The target is kinesin light chain from Nostocales, possibly just one domain of it: MREIIAQLTQLNLQVVELAGKGNLQQAIIVAQQAVNIRINQQLTEHPAYCDSLNNLAELYRMQGHYLLAQPLQHLRLL

The starting nanobody, numbered sequentially along the chain, was: DVQLQASGGGSVQAGGSLRLSCVASQNIASFGLMGWYRQVPGSQRERVALILPGLINIAGSVEGRFTISRDNAKNSIYLQMNNLKPEDSAVYYCRAVRSRSYWGQGTQVTVSS

Co-folded model of the target and the binder:
Amino acid sequence: MREIIAQLTQLNLQVVELAGKGNLQQAIIVAQQAVNIRINQQLTEHPAYCDSLNNLAELYRMQGHYLLAQPLQHLRLL
Amino acid sequence: DVQLQASGGGSVQAGGSLRLSCVASQNIASFGLMGWYRQVPGSQRERVALILPGLINIAGSVEGRFTISRDNAKNSIYLQMNNLKPEDSAVYYCRAVRSRSYWGQGTQVTVSS
Repeated sequence: MREIIAQLTQLNLQVVELAGKGNLQQAIIVAQQAVNIRINQQLTEHPAYCDSLNNLAELYRMQGHYLLAQPLQHLRLL
Repeated sequence: DVQLQASGGGSVQAGGSLRLSCVASQNIASFGLMGWYRQVPGSQRERVALILPGLINIAGSVEGRFTISRDNAKNSIYLQMNNLKPEDSAVYYCRAVRSRSYWGQGTQVTVSS
């Protein structure tokens, strides 16, 4: 459990770094990876997971993919 | 309130195929997550396949055999199940998540040897 949360934290940091360098496509891949990990681990309410969903939505918005971003804004997996 | 109706289950021999459907009573475009779970008596529901904006997640036990799709115009998601095995026998439930989680009533899949 704690190793997975640390992994999610590291992936979220990578997203910020890649986006800051303008590597949006690679940043999306890493953000999707982070969301996949939460799904596979059945995590619910953790700040690192919320960051993953927010990061993915923001990256979609930055690419102009607003219809992909909108449903992610307030998503909570139960 | 959102209602989900699952259908398409039945009995099939191992190696066969089935296609499950889940119809929502409201527009599904706003759901950030939809998908399928399954449950055998005495066990917890397990994830089978999920669809999110730009992302599909398939459980390892069914990867390569099951696929999920979404049709917003029909307010439906589908689970195509190929190369079915007896261990796939379960009640299959659809789920949709927006402000809360919504569940369908389930449809039985029975795979015989």

All structures and outcomes here are a model's predictions, and none was measured in a lab.

The first round looked at G54M in the nanobody's CDR2. Predicted call: about the same binding. The glycine's backbone hydrogen bond to target Q32 survived, and methionine added packing against target L68, but binder L52 lost its contact with target I39. The gain and loss may have offset each other, and the starting design remained the baseline.

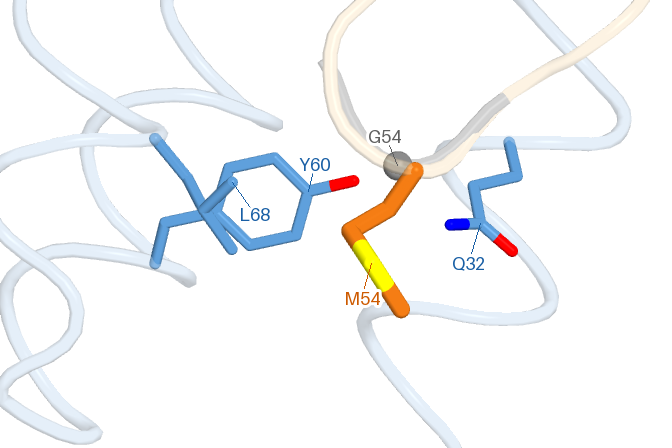
G54M beside target Q32, Y60 and L68, with the old side chain in gray, the new one in orange and target residues in blue. Each close-up shows one of several predicted models, with close polar atoms joined by dashes; the text counts only contacts that most of the models share.

Incorporating G32W in CDR1 was predicted to reduce affinity sharply. The glycine had only grazed target P71, L72 and L75, and with tryptophan the model could not place the nanobody confidently. There was probably too little room for so large a ring.

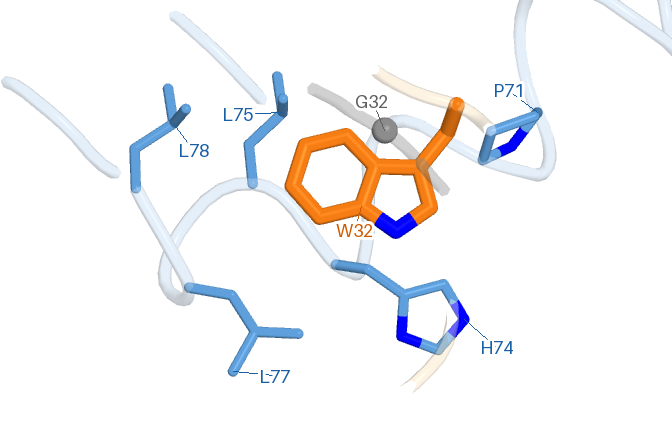
G32W with target P71, H74, L75, L77 and L78.

The model estimated that G54F greatly diminished binding. No reliable pose emerged, so the fate of the backbone bond to target Q32 was unclear. Since methionine had been tolerated here, a flexible chain may fit where a rigid aromatic ring cannot.

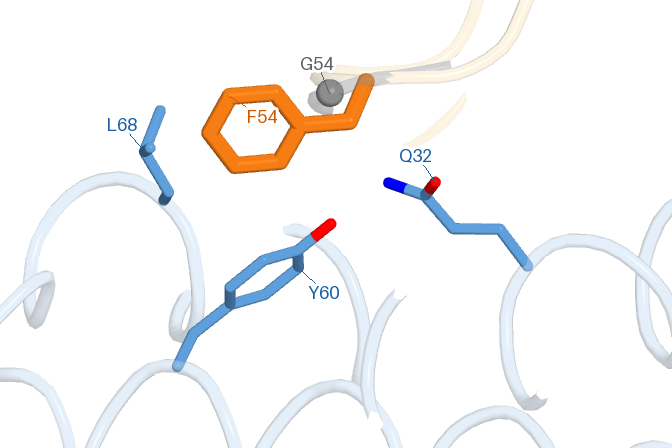
G54F with target Q32, Y60 and L68.

Next came L52Y in CDR2. Predicted call: much weaker binding. Leucine had rested against target I39, while the tyrosine variant had no convincing docked position. A longer ring with a polar hydroxyl plausibly suited this hydrophobic spot poorly.

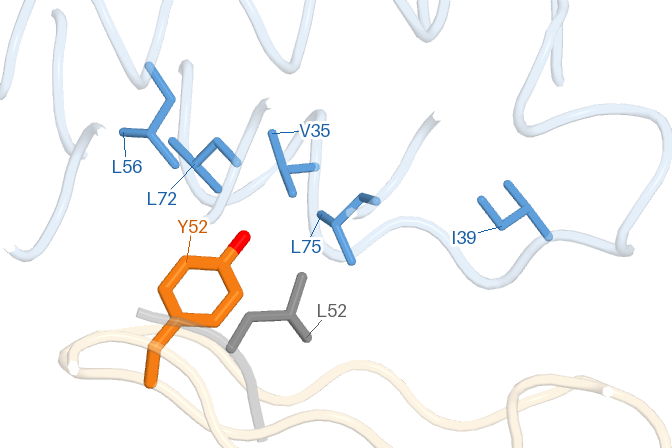
L52Y with target V35, I39, L56, L72 and L75.

Introducing G54R was expected to cut affinity severely. As with phenylalanine, the model could not settle on a complex. Arginine is flexible like methionine, but longer and charged, which may have been costly next to target L68, where methionine had packed.

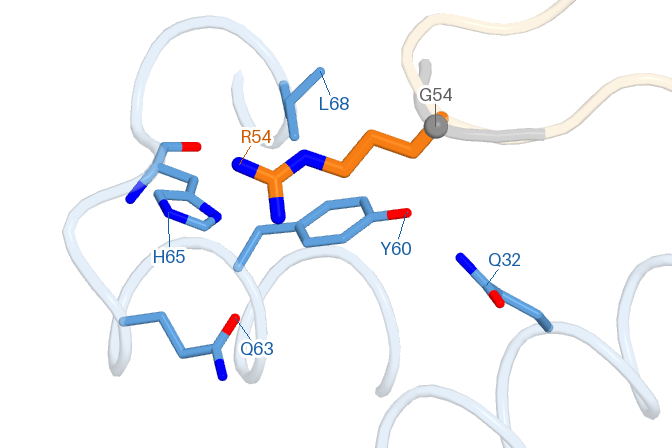
G54R laid onto the earlier design's pose, with target Q32, Y60, Q63, H65 and L68.

By the model's estimate, N57S in CDR2 weakened binding greatly. Asparagine had hydrogen bonded to target N36 and N40 while packing against I39, and serine left no trustworthy pose. Its short hydroxyl side chain probably could not span the same partners.

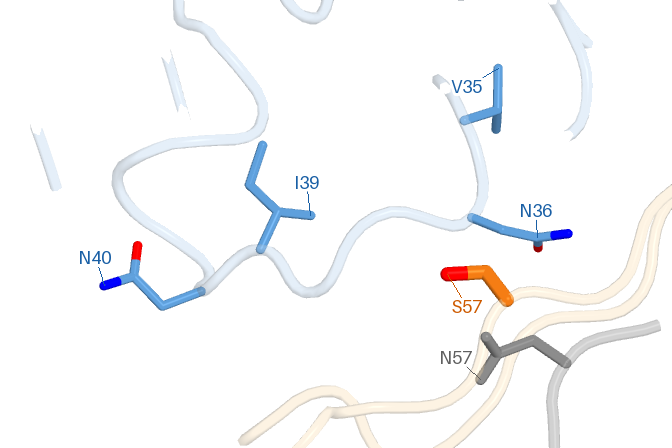
N57S with target V35, N36, I39 and N40.

The following round tried I56L, also in CDR2. Predicted call: stronger binding. Isoleucine had made no consistent target contact, whereas the leucine's backbone hydrogen bonded to target N36. In CDR3, V97 gained packing against target L78 and R98 against target H74, although binder L33 lost target L77. Moving the side-chain branch away from the backbone may have let the loop settle differently. This variant became the baseline.

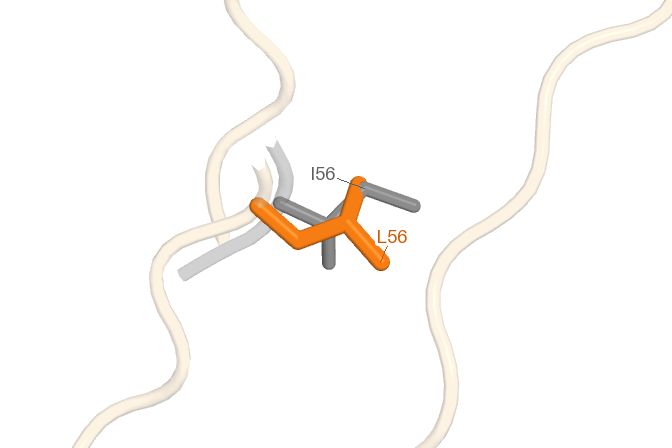
I56L, with no target residue near enough to be drawn.

Adding S99R in CDR3 was predicted to leave affinity about where it was. Serine and arginine both merely brushed target L78, so the extra length and charge apparently found no partner. The change was not kept.

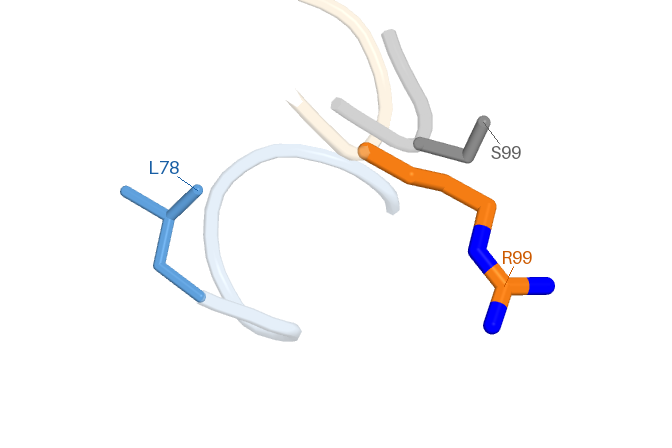
S99R with target L78.

The model estimated that L33E in CDR1 boosted binding. Leucine had packed against target L75, and glutamate kept that contact while adding a hydrogen bond to target Y49. Its methylenes can lie against a leucine while its carboxylate accepts a bond from a tyrosine hydroxyl, which likely explains the gain. Binder L55 also picked up target N36, while binder L52 lost target I39. The baseline now carried I56L and L33E.

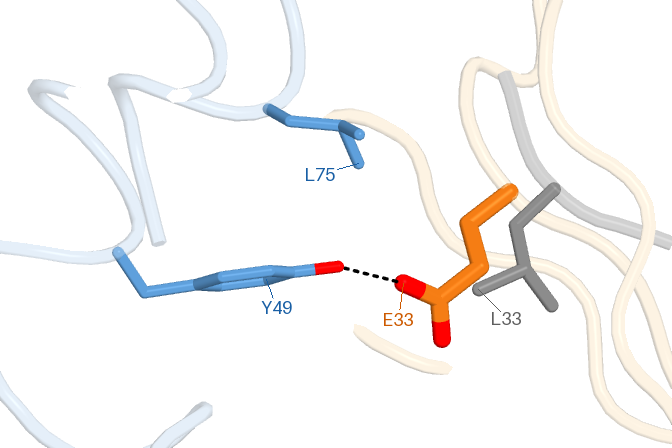
L33E with target Y49 and L75.

S99R got another look on this background. Predicted call: essentially unchanged binding. Serine had skimmed target H74, L77 and L78, and arginine skimmed only H74 and L78. Neither made a firm contact, and serine stayed.

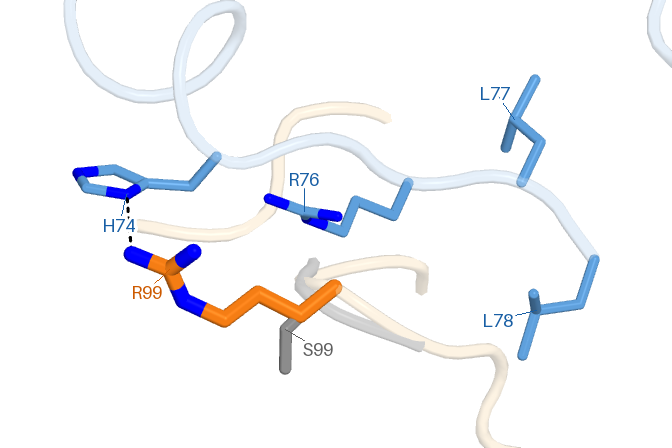
S99R with target H74, R76, L77 and L78.

Incorporating N57L was predicted to lower affinity drastically, and the resulting pose was too uncertain to interpret. Leucine is close to asparagine in size and could in principle pack against target I39, but its side chain cannot hydrogen bond to target N36 or N40. That pointed to the polar contacts as important.

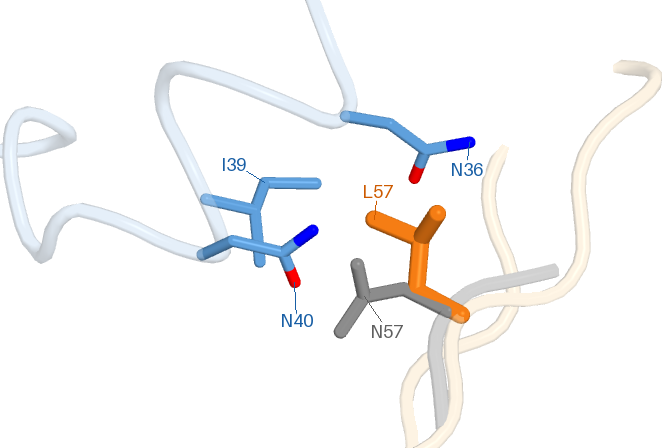
N57L laid onto the earlier design's pose, with target N36, I39 and N40.

The model estimated that N57D also caused a large drop in binding, again without a dependable pose. Aspartate has nearly the same shape as asparagine, but replaces the hydrogen-donating NH2 with a charged oxygen. Taken with serine and leucine, this suggested that target N36 and N40 needed a neutral amide able to both donate and accept at the right distance.

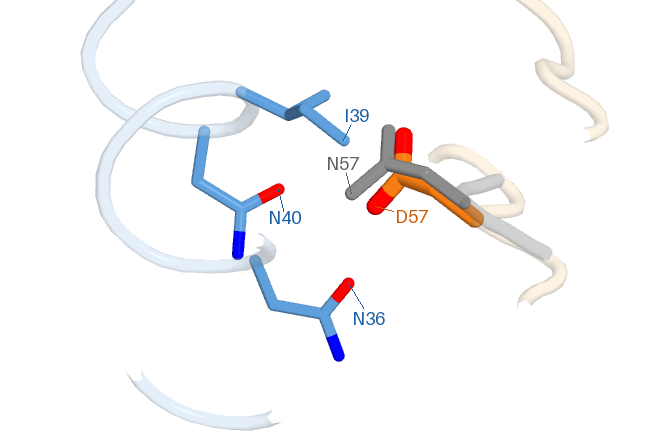
N57D with target N36, I39 and N40.

Then came R98K in CDR3. Predicted call: no real difference in binding. Lysine packed against target H74 as arginine had, so either long side chain seemed adequate. The baseline kept arginine.

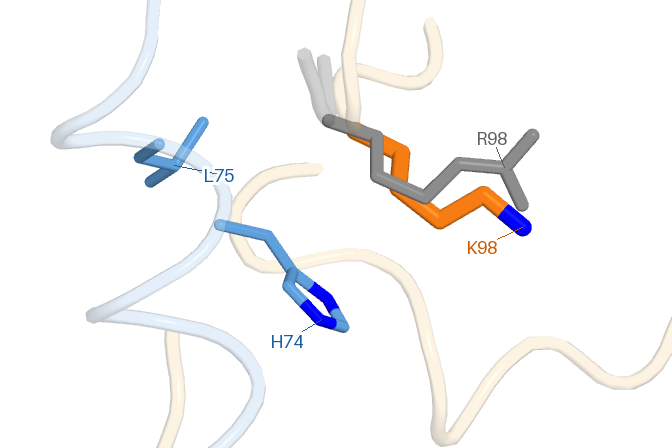
R98K with target H74 and L75.

Swapping in L55I in CDR2 was expected to raise affinity. Leucine had packed against target Q32, V35 and N36, and isoleucine retained only Q32 and V35. The contacts alone did not explain the improvement, though the branch nearer the backbone may have steadied the loop or fitted the helix more closely. The change joined I56L and L33E in the baseline.

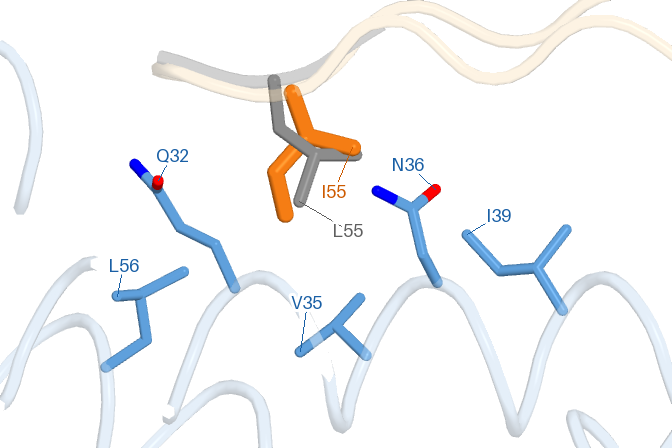
L55I with target Q32, V35, N36, I39 and L56.

In the model's view, L50I in CDR2 hardly altered binding. Leucine had packed against target I39, while isoleucine only just reached it. That loosening carried no clear cost, but leucine was retained.

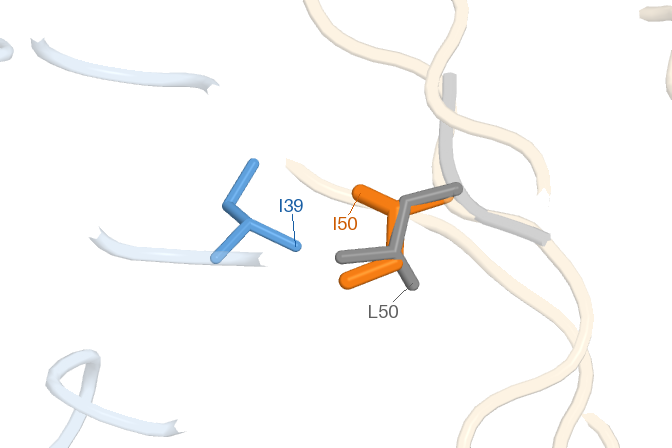
L50I with target I39.

Another round looked at L50V. Predicted call: weaker binding. Valine likewise reduced the packing on target I39 to a glancing touch, so that loss alone did not distinguish it from isoleucine. Being one carbon smaller, it may have left a gap that the larger side chains filled. The baseline was unchanged.

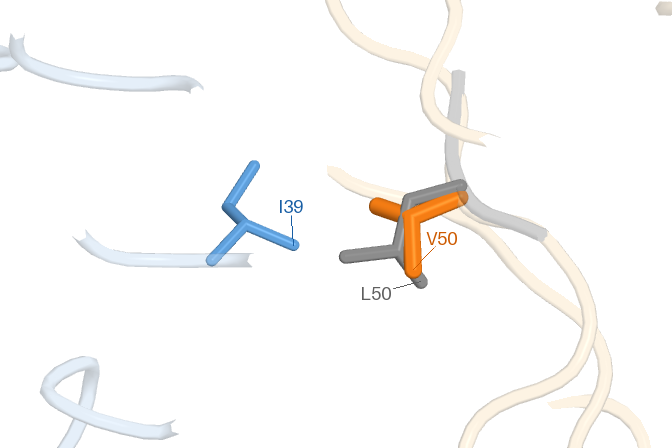
L50V with target I39.

Incorporating S30E in CDR1 was predicted to have little effect on affinity. Serine had lain just within reach of target P71, and glutamate brushed both P71 and H74 without forming a hydrogen bond. The position seemed peripheral, and the change was set aside.

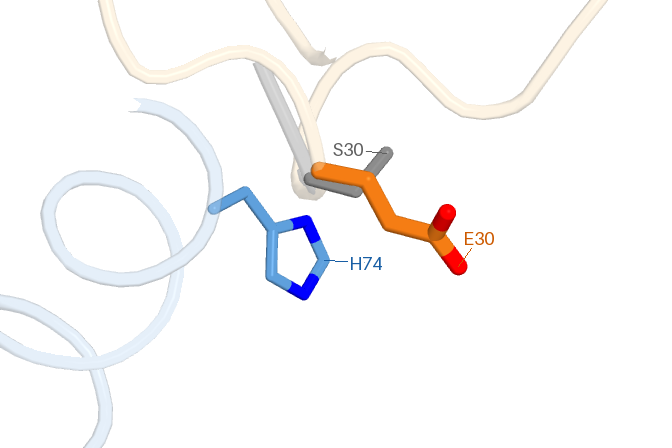
S30E with target H74.

The model estimated that V97S in CDR3 left binding much the same. Valine had packed against target L75, whereas serine made only slight contact with L75 and L77. That packing apparently contributed little, though valine stayed in the baseline.

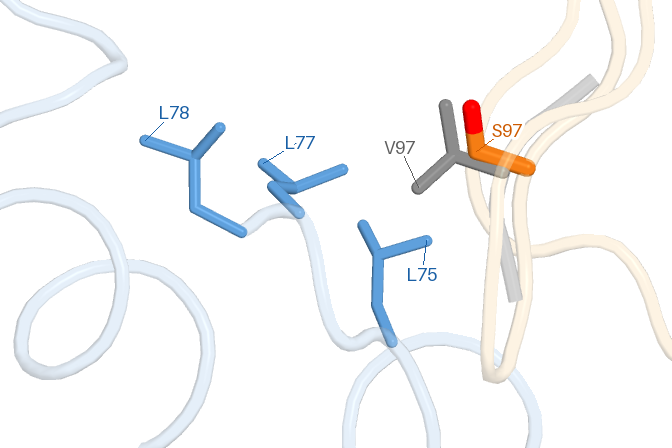
V97S with target L75, L77 and L78.

R100S in CDR3 was examined next. Predicted call: no appreciable change in binding. Neither residue touched the target consistently, which fitted the indifference to losing a positive charge. It was not carried forward.

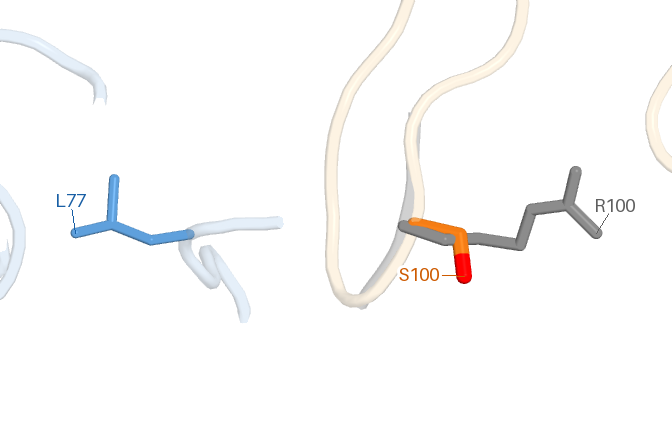
R100S with target L77.

The best design overall combined L33E, L55I and I56L. It was predicted to bind far better than the starting nanobody, with moderate confidence in the modelled interface.

Its sequence was: DVQLQASGGGSVQAGGSLRLSCVASQNIASFGEMGWYRQVPGSQRERVALILPGILNIAGSVEGRFTISRDNAKNSIYLQMNNLKPEDSAVYYCRAVRSRSYWGQGTQVTVSS

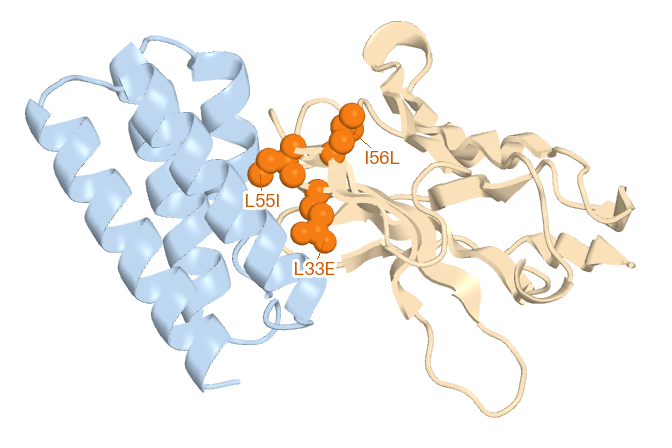
The final complex, with the target in pale blue, the nanobody in pale orange and side chains that differ from the start as orange spheres.

For this target, the predictions favored an interface carried mainly by CDR2 against the target's helices. The clearest requirement was asparagine at binder position 57, bonding to target N36 and N40 and packing on I39. Binder L50 and framework R47 also covered I39, and position 50 preferred a hydrophobic side chain larger than valine. Binder P53, which was never varied, packed against target L68, P71 and L72 and made a backbone bond to Y60, while the backbone of binder G54 bonded to target Q32.

The predicted gains came from isoleucine at binder 55 against target Q32 and V35, leucine at binder 56, probably through loop shape, and glutamate at binder 33 to bond with target Y49. Binder V97 and R98 rested on target L75 and H74 but tolerated the substitutions tried, as did binder positions 30, 99 and 100. On the nanobody, the predictions argued against large aromatics at 32, 52 and 54, arginine at 54, valine at 50, and giving up the amide at 57.